The starting design was a nanobody whose three complementarity-determining regions (CDRs) all touched the target, UPF0235 protein GX748_01945 from the PVC group of bacteria. Every structure and effect described here came from computer prediction, not from measurement.

Target sequence: MPWLTPTSDGCTVTVKATPRANRSEITGADPDWLRVRLQAPPVDGKANTELAALFASIFSIPKRAVELLSGDTARLKRIKLHGVPAETAAAVVARLTHDA

Starting nanobody: QVQLQESGGGLVQPGGSLRLSCAASGFTSRIQYMGWFRQAPGKEREFVAASNVLALTTNYADSVKGRFTISTDNAKNTVYLQMNSLNSGDTAVYYCAAKLVGISRSFGPGEFDYWGQGTQVTVSS

The predicted pose of the binder on its target:
């Protein structure tokens, strides 16, 4: 899964974010990224803040444990999930995208 | 669309136990929390317990900690509430509720997307 990379204290995830959506959610997994929709507009870091909040909620970790590694102003972003093993991330994404 | 079906309510004596069940059907893959609220006559609907079915964690209202246990069977999309050491303050209609994946981590009733019809629990001597 190219979108998912294990790290020593968690994992990194590549996402492609679509702002100004009806709801904030993970809508699918492509090989190279997760498709993510965000309600927030793409201004003043609001989309990045919402992305962190969404992943913190999904994985039940503090918001600060979700770190933006790249893509501050881009739709393609890399985020670090501190304390989330890669196999946990894979299982949760599989559940969210499996029986649409 | 998600449908929720509660069962297990009834009449019980103080100190007794009941087990509630709630099965979810429909498009359940986006459910993050399944849980229970209750409403006594003349009172606001209040949070009882929730299970995060993704992260496998639980949350309880302080008034039920140590007496109630929430559990899930994810293969059946079913949540259970084991209620022990019941007292008259637990008399209420109990509602199953489901919260879809989202940003909010609070358990106000306005945060939940789907609701069951409710099942009555009555604790009387």
């Amino acid at each position: 899964m190219p979108w998912l990379t294990p790290t020593s204290d968690g994992c990194t995830v590549t996402v492609k974010a679509t702002p100004r959506a009806n709801r904030s959610e993970i809508t699918g997994a492509d090989p190279d990224w997760l498709r993510v929709r965000l309600q927030a507009p793409p201004v003043d870091g609001k989309a990045n803040t919402e992305l962190a909040a969404l992943f913190a909620s999904i994985f039940s970790i503090p918001k600060r444990a979700v770190e933006l590694l790249s893509g501050d102003t881009a739709r393609l972003k890399r985020i670090k999930l501190h304390g989330v093993p890669a196999e946990t991330a894979a299982a949760v994404v599989a559940r969210l995208t499996h029986d649409a | 669309q998600v449908q929720l079906q509660e069962s297990g309510g009834g009449l019980v004596q103080p100190g007794g136990s009941l087990r509630l069940s709630c099965a979810a059907s429909g498009f359940t893959s986006r459910i993050q929390y399944m849980g229970w609220f209750r409403q006594a006559p003349g009172k606001e609907r209040e949070f009882v317990a929730a299970s995060n079915v993704l992260a496998l964690t639980t949350n309880y209202a302080d008034s039920v900690k140590g007496r109630f246990t929430i559990s899930t069977d994810n293969a059946k999309n079913t949540v259970y509430l084991q209620m022990n050491s019941l007292n008259s303050g637990d008399t209420a209609v109990y509602y199953c509720a489901a919260k879809l994946v989202g940003i909010s981590r609070s358990f106000g009733p306005g945060e939940f997307d789907y609701w069951g019809q409710g099942t009555q629990v009555t604790v009387s001597s």

Residues are numbered sequentially along each chain, without an antibody numbering scheme. The nanobody's CDR3 lay along the target helix running through Glu50 to Ile58 and reached the loops bearing Arg23 and Ile61. From CDR1, Gln32 hydrogen-bonded to target Ser57, while Leu54 of CDR2 rested on a second target helix, at Arg95 and Leu96. Mutations always refer to the nanobody.

The first step combined S29D in CDR1 with S104G in CDR3 and gave a much poorer predicted binder. Ser29 had hydrogen-bonded to target Asp99, and Ser104 had only grazed Ser57. An aspartate might repel Asp99 and a glycine might loosen the loop, but the variant could not be placed reliably on the target, so neither idea could be checked.

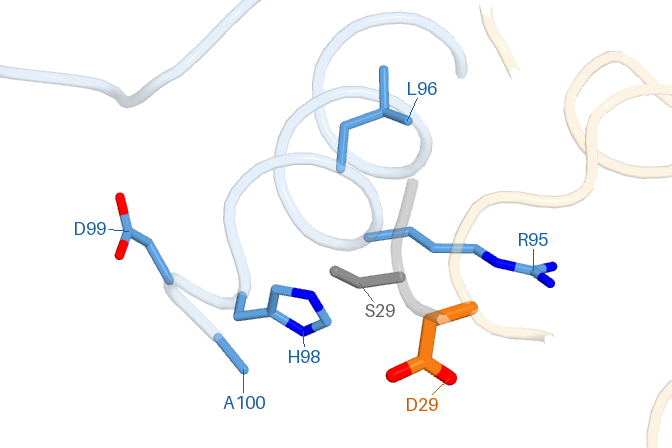
S29D near target Leu96 and Asp99, with the old side chain in gray, the new one in orange and target residues in blue. In every panel, a dashed line is a polar contact in that particular model; some don't hold up in repeat predictions, and the text doesn't count them.

R105P, in CDR3, was predicted to weaken binding greatly. Arg105 had lain against target Ser57 and Ser60 and hydrogen-bonded to the backbone of Ile61. Proline has neither that reach nor a hydrogen-bond donor, and it restricts the backbone, which may be why no dependable complex emerged.

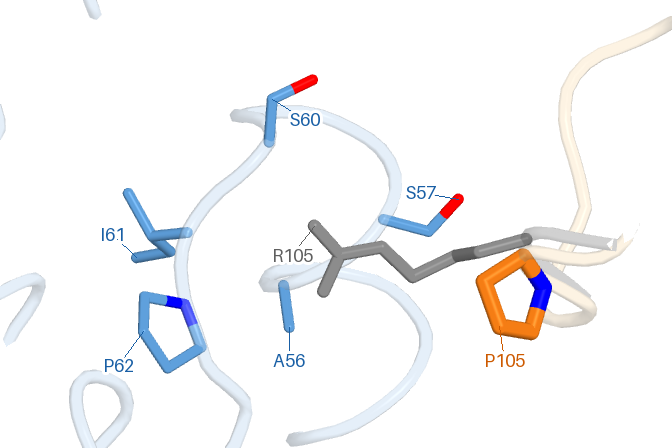
R105P with target Ser57, Ser60 and Ile61.

With S29N and S104Y, the nanobody was expected to be a weaker binder. Asn29 bonded to the backbone of target Leu96 instead of to Asp99, and Tyr104, for all its bulk, still only brushed Ser57. Next door, Arg105 lost its hold on Ser57 and Ile61, a plausible cost that could not be assigned to either mutation alone.

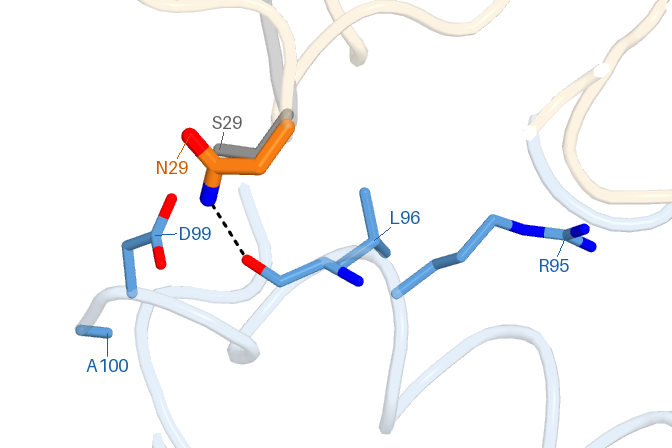
S29N with target Leu96 and Asp99.

Pairing L54I in CDR2 with L100R in CDR3 produced a better predicted binder. Ile54 kept the packing on target Arg95 and Leu96, added Val92, and made a backbone hydrogen bond to Arg95. Arg100 lay against target Arg23, as the leucine had, and formed a salt bridge with Glu25 that may have offset the nearby like charge. Nanobody Arg30 also left the vicinity of Arg23 and contacted Thr27, while Leu56 settled on Arg95. Both mutations were carried forward in the best design so far.

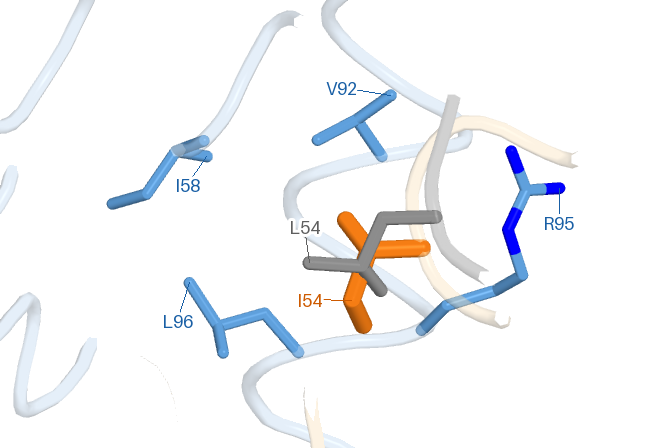
L54I with target Val92, Arg95 and Leu96.

The next step, R100Y with V101I, made a far poorer predicted binder, with no trustworthy binding geometry. Tyrosine could not supply Arg100's salt bridge to target Glu25. Val101 had packed on target Ile58 and Leu96, where a larger side chain might have been crowded, but the two effects could not be separated.

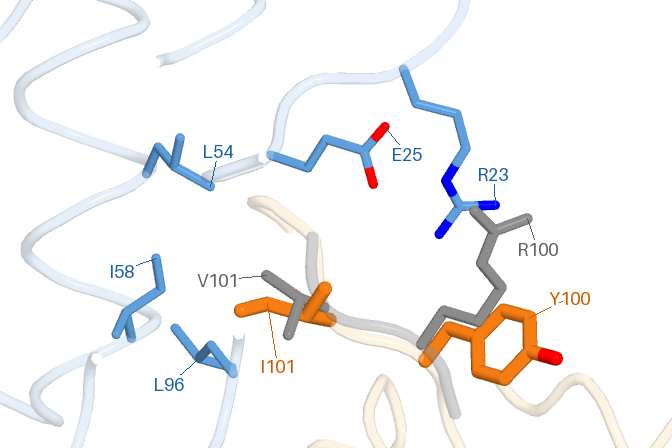
R100Y and V101I with target Arg23, Glu25, Ile58 and Leu96.

Q32L and V101P together were predicted to weaken binding sharply. Gln32 had hydrogen-bonded to both the side chain and the backbone of target Ser57; leucine, lacking polar side-chain atoms, packed on Ile58 instead. Pro101 preserved the valine's packing and its backbone bond to Arg23, while CDR2 lost part of its grip on Arg95.

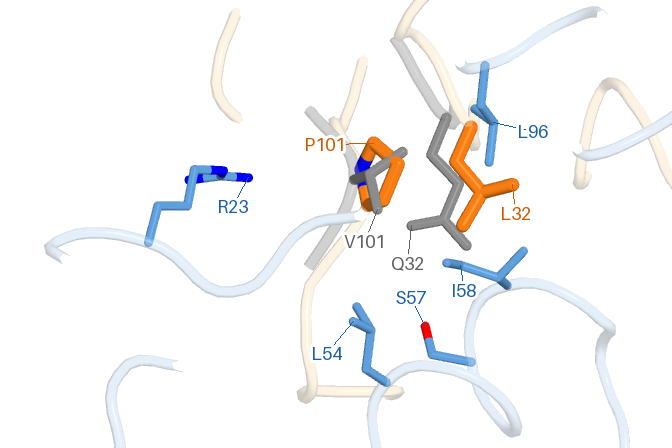
Q32L and V101P with target Arg23, Ser57, Ile58 and Leu96.

A variant carrying I54L and R105M was expected to be a weaker binder. Leu54 retained the backbone bond to target Arg95 but no longer reached Val92. Met105 still lay on Ser57, yet its side chain could not donate the arginine's hydrogen bond to the Ile61 backbone. Either loss could have mattered.

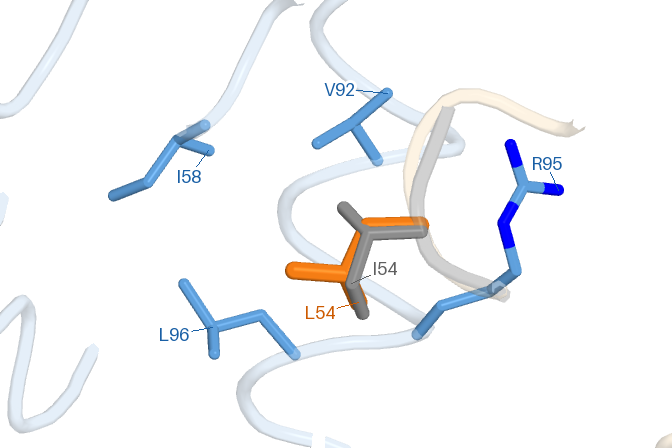
I54L with target Val92, Arg95 and Leu96.

V101P on its own was predicted to strengthen binding, and it joined the best design so far. The contacts did not explain this: Pro101 kept target Leu96 but gave up Ile58 and the bond to Arg23, while Ile54 lost Val92 and Arg30 left Thr27. Perhaps the proline ring held CDR3 in a suitable shape. The result also pointed to Q32L as the damaging half of the earlier pair.

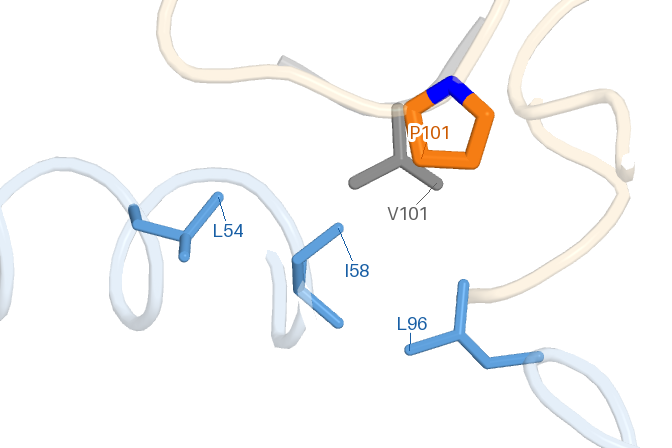
V101P with target Leu54, Ile58 and Leu96.

Combining Q32L with K99R in CDR3 gave a much poorer predicted binder that found no reliable position on the target. Lys99 had made no lasting target contact, so the removal of Gln32's hydrogen bonds to Ser57 was the likelier cause.

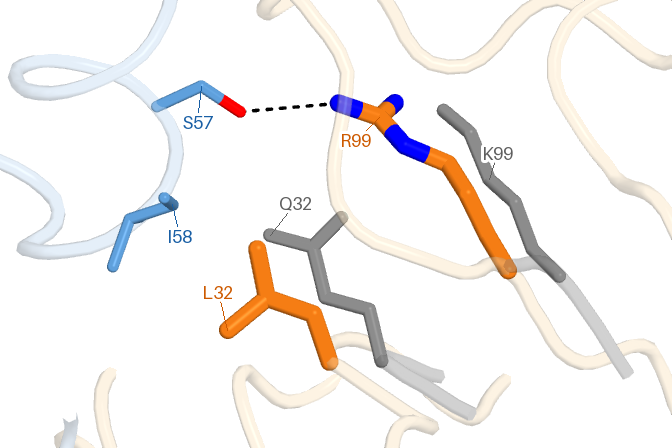
Q32L and K99R with target Ser57 and Ile58.

When Q32L was paired with I103T in CDR3, the design was expected to be a far weaker binder. Ile103 had packed between target Ser24 and the helix residues Glu50, Ala53 and Leu54. The pair thus removed a polar attachment and shrank a hydrophobic one, and the modelled complex was too uncertain to interpret.

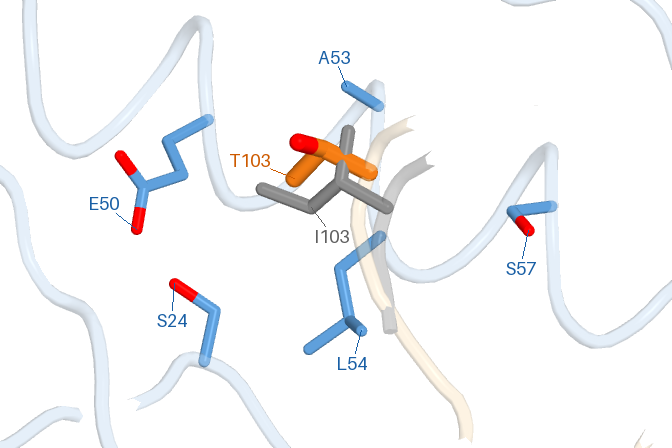
I103T with target Ser24, Glu50, Ala53 and Leu54.

I103T with G108S, also in CDR3, was predicted to weaken binding substantially. The smaller, more polar Thr103 touched target Ala53 and Leu54 but fell short of Ser24 and Glu50. Position 108 had no stable target contact before or after, and a new backbone bond from Ser104 to Ser57 evidently did not compensate.

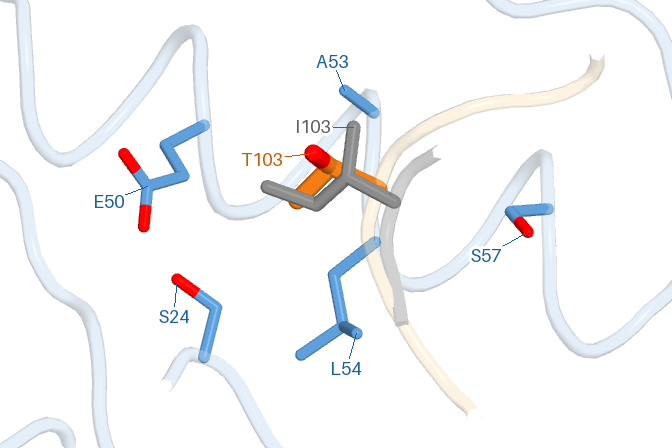
I103T with target Ser24, Ala53, Leu54 and Ser57.

K99R and I103T likewise yielded a much poorer predicted binder. Arg99 came just within reach of target Ser57, and Thr103 again lost Ser24 and Glu50. CDR2 picked up contacts with target Phe59 and Ser60, suggesting a shift in how the nanobody sat.

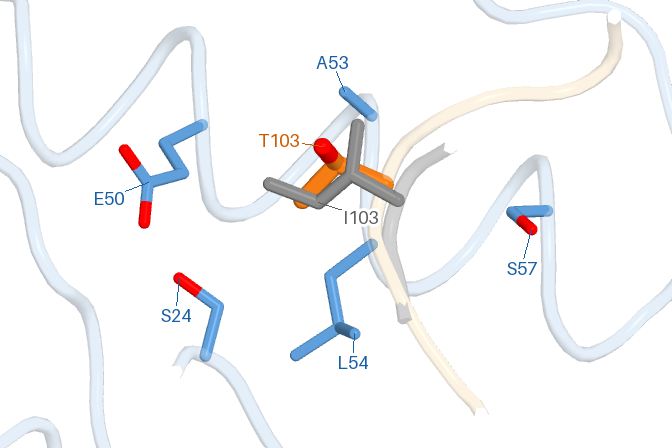
I103T with target Ser24, Glu50, Leu54 and Ser57.

The step joining I103T to P109A in CDR3 was predicted to weaken binding by a wide margin. Neither proline nor alanine at 109 engaged the target steadily. Thr103 showed the same reduced packing, and CDR2 again met Phe59 and Ser60, so suspicion fell on the recurring threonine.

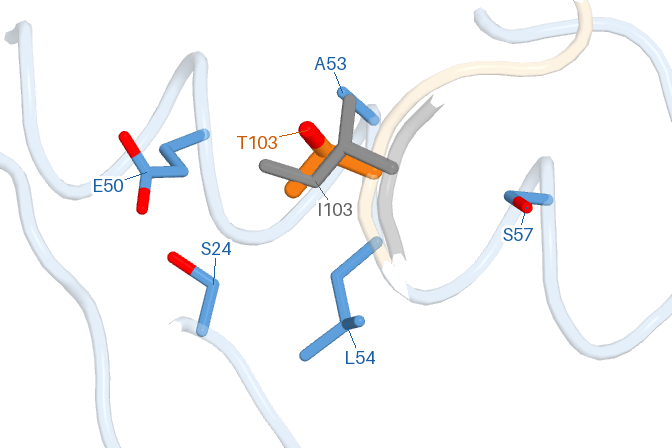
I103T with target Glu50, Ala53 and Leu54.

I54L with S104T gave a poorer predicted binder. Leu54 kept the isoleucine's contacts with target Arg95 and Leu96 and even added Ile58, while Thr104 skimmed Ser57 as the serine had. The contacts offered no clear reason for the decline.

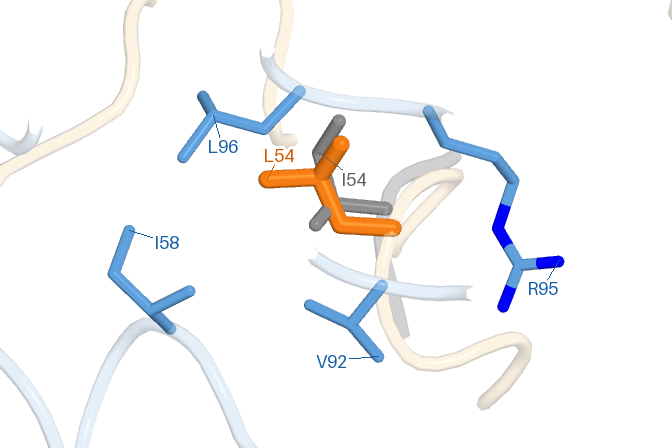
I54L with target Ile58, Arg95 and Leu96.

After I103V and R105Y, the nanobody was expected to be a much weaker binder. Valine, hydrophobic but one carbon smaller than isoleucine, held target Glu50, Ala53 and Leu54 and lost Ser24. Tyr105 only grazed Ser57 and Lys63 and made no bond to Ile61. Both positions lost contacts, so neither could be blamed alone.

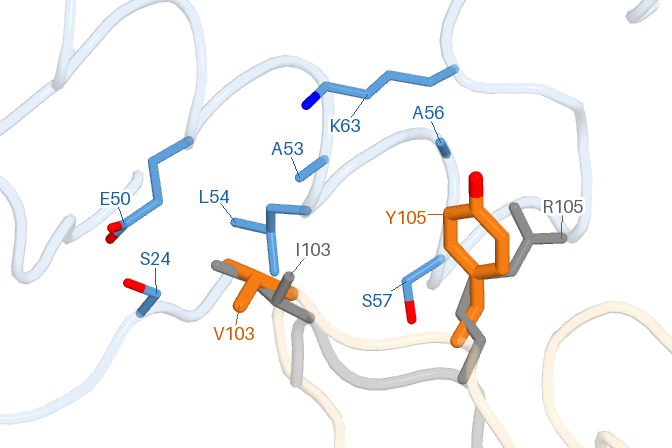
I103V and R105Y with target Ser24, Leu54, Ser57 and Lys63.

L56I in CDR2, together with R100G, was predicted to weaken binding severely, and no credible complex was obtained. Leu56 had rested on target Arg95, and Arg100 on Arg23, by now without its salt bridge to Glu25. Glycine would remove that packing and make CDR3 more flexible, although the altered branching at 56 might also have contributed.

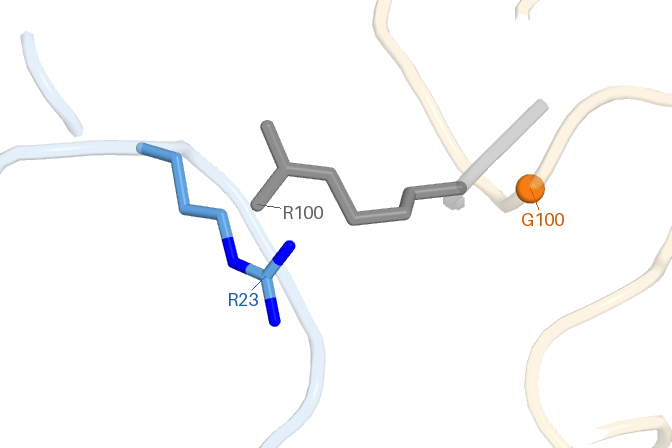
R100G with target Arg23.

Tried alone, I103T made a far poorer predicted binder. Thr103 once more kept only target Ala53 and Leu54, despite gains elsewhere at Ser57, Phe59 and Ser60. This mutation was therefore sufficient for a large predicted loss, probably because the site favors a larger nonpolar side chain.

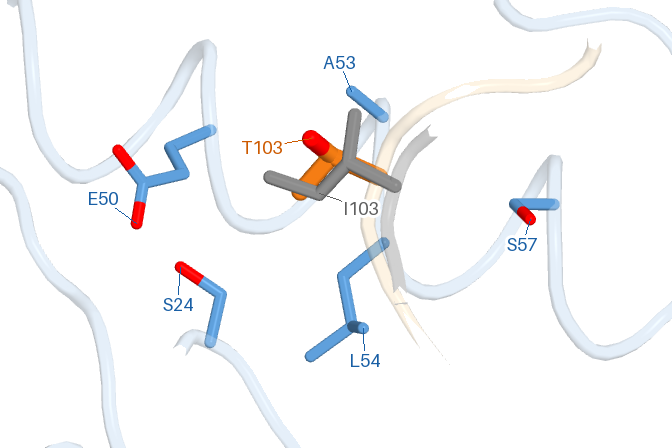
I103T with target Ser24, Glu50, Ala53, Leu54 and Ser57.

The best design overall carried L54I, L100R and V101P. It was expected to be a much stronger binder than the starting nanobody, though its interface was modelled with only moderate confidence.

Final nanobody: QVQLQESGGGLVQPGGSLRLSCAASGFTSRIQYMGWFRQAPGKEREFVAASNVIALTTNYADSVKGRFTISTDNAKNTVYLQMNSLNSGDTAVYYCAAKRPGISRSFGPGEFDYWGQGTQVTVSS

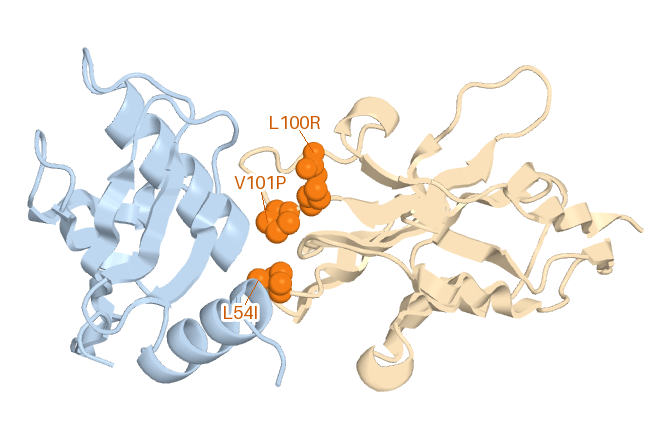
The whole final complex, with the target in pale blue, the nanobody in pale orange and the side chains that differ from the start as orange spheres.

Against this target, the predictions favored hydrophobic packing on the Glu50 to Ile58 helix, flanked by hydrogen bonds. Nanobody position 103 called for isoleucine, spanning target Ser24, Glu50, Ala53 and Leu54. Target Ser57 was best served by the amide of Gln32 and the backbone of Gly102, and position 105 by arginine, a long donor able to reach the Ile61 backbone. Proline suited position 101, beside target Leu96, where nanobody Arg30 also packed while forming a salt bridge with Asp99. Ile54 and Leu56 provided nonpolar cover for target Arg95, and Arg100 lay against Arg23, although these three choices were tested only in pairs of mutations.

The predictions argued most clearly against threonine at 103, proline at 105 and leucine at 32. More broadly, they discouraged shrinking the side chain at 103 or giving up the hydrogen bonds at 32 and 105, losses that extra contacts near target Phe59 and Ser60 did not make up for.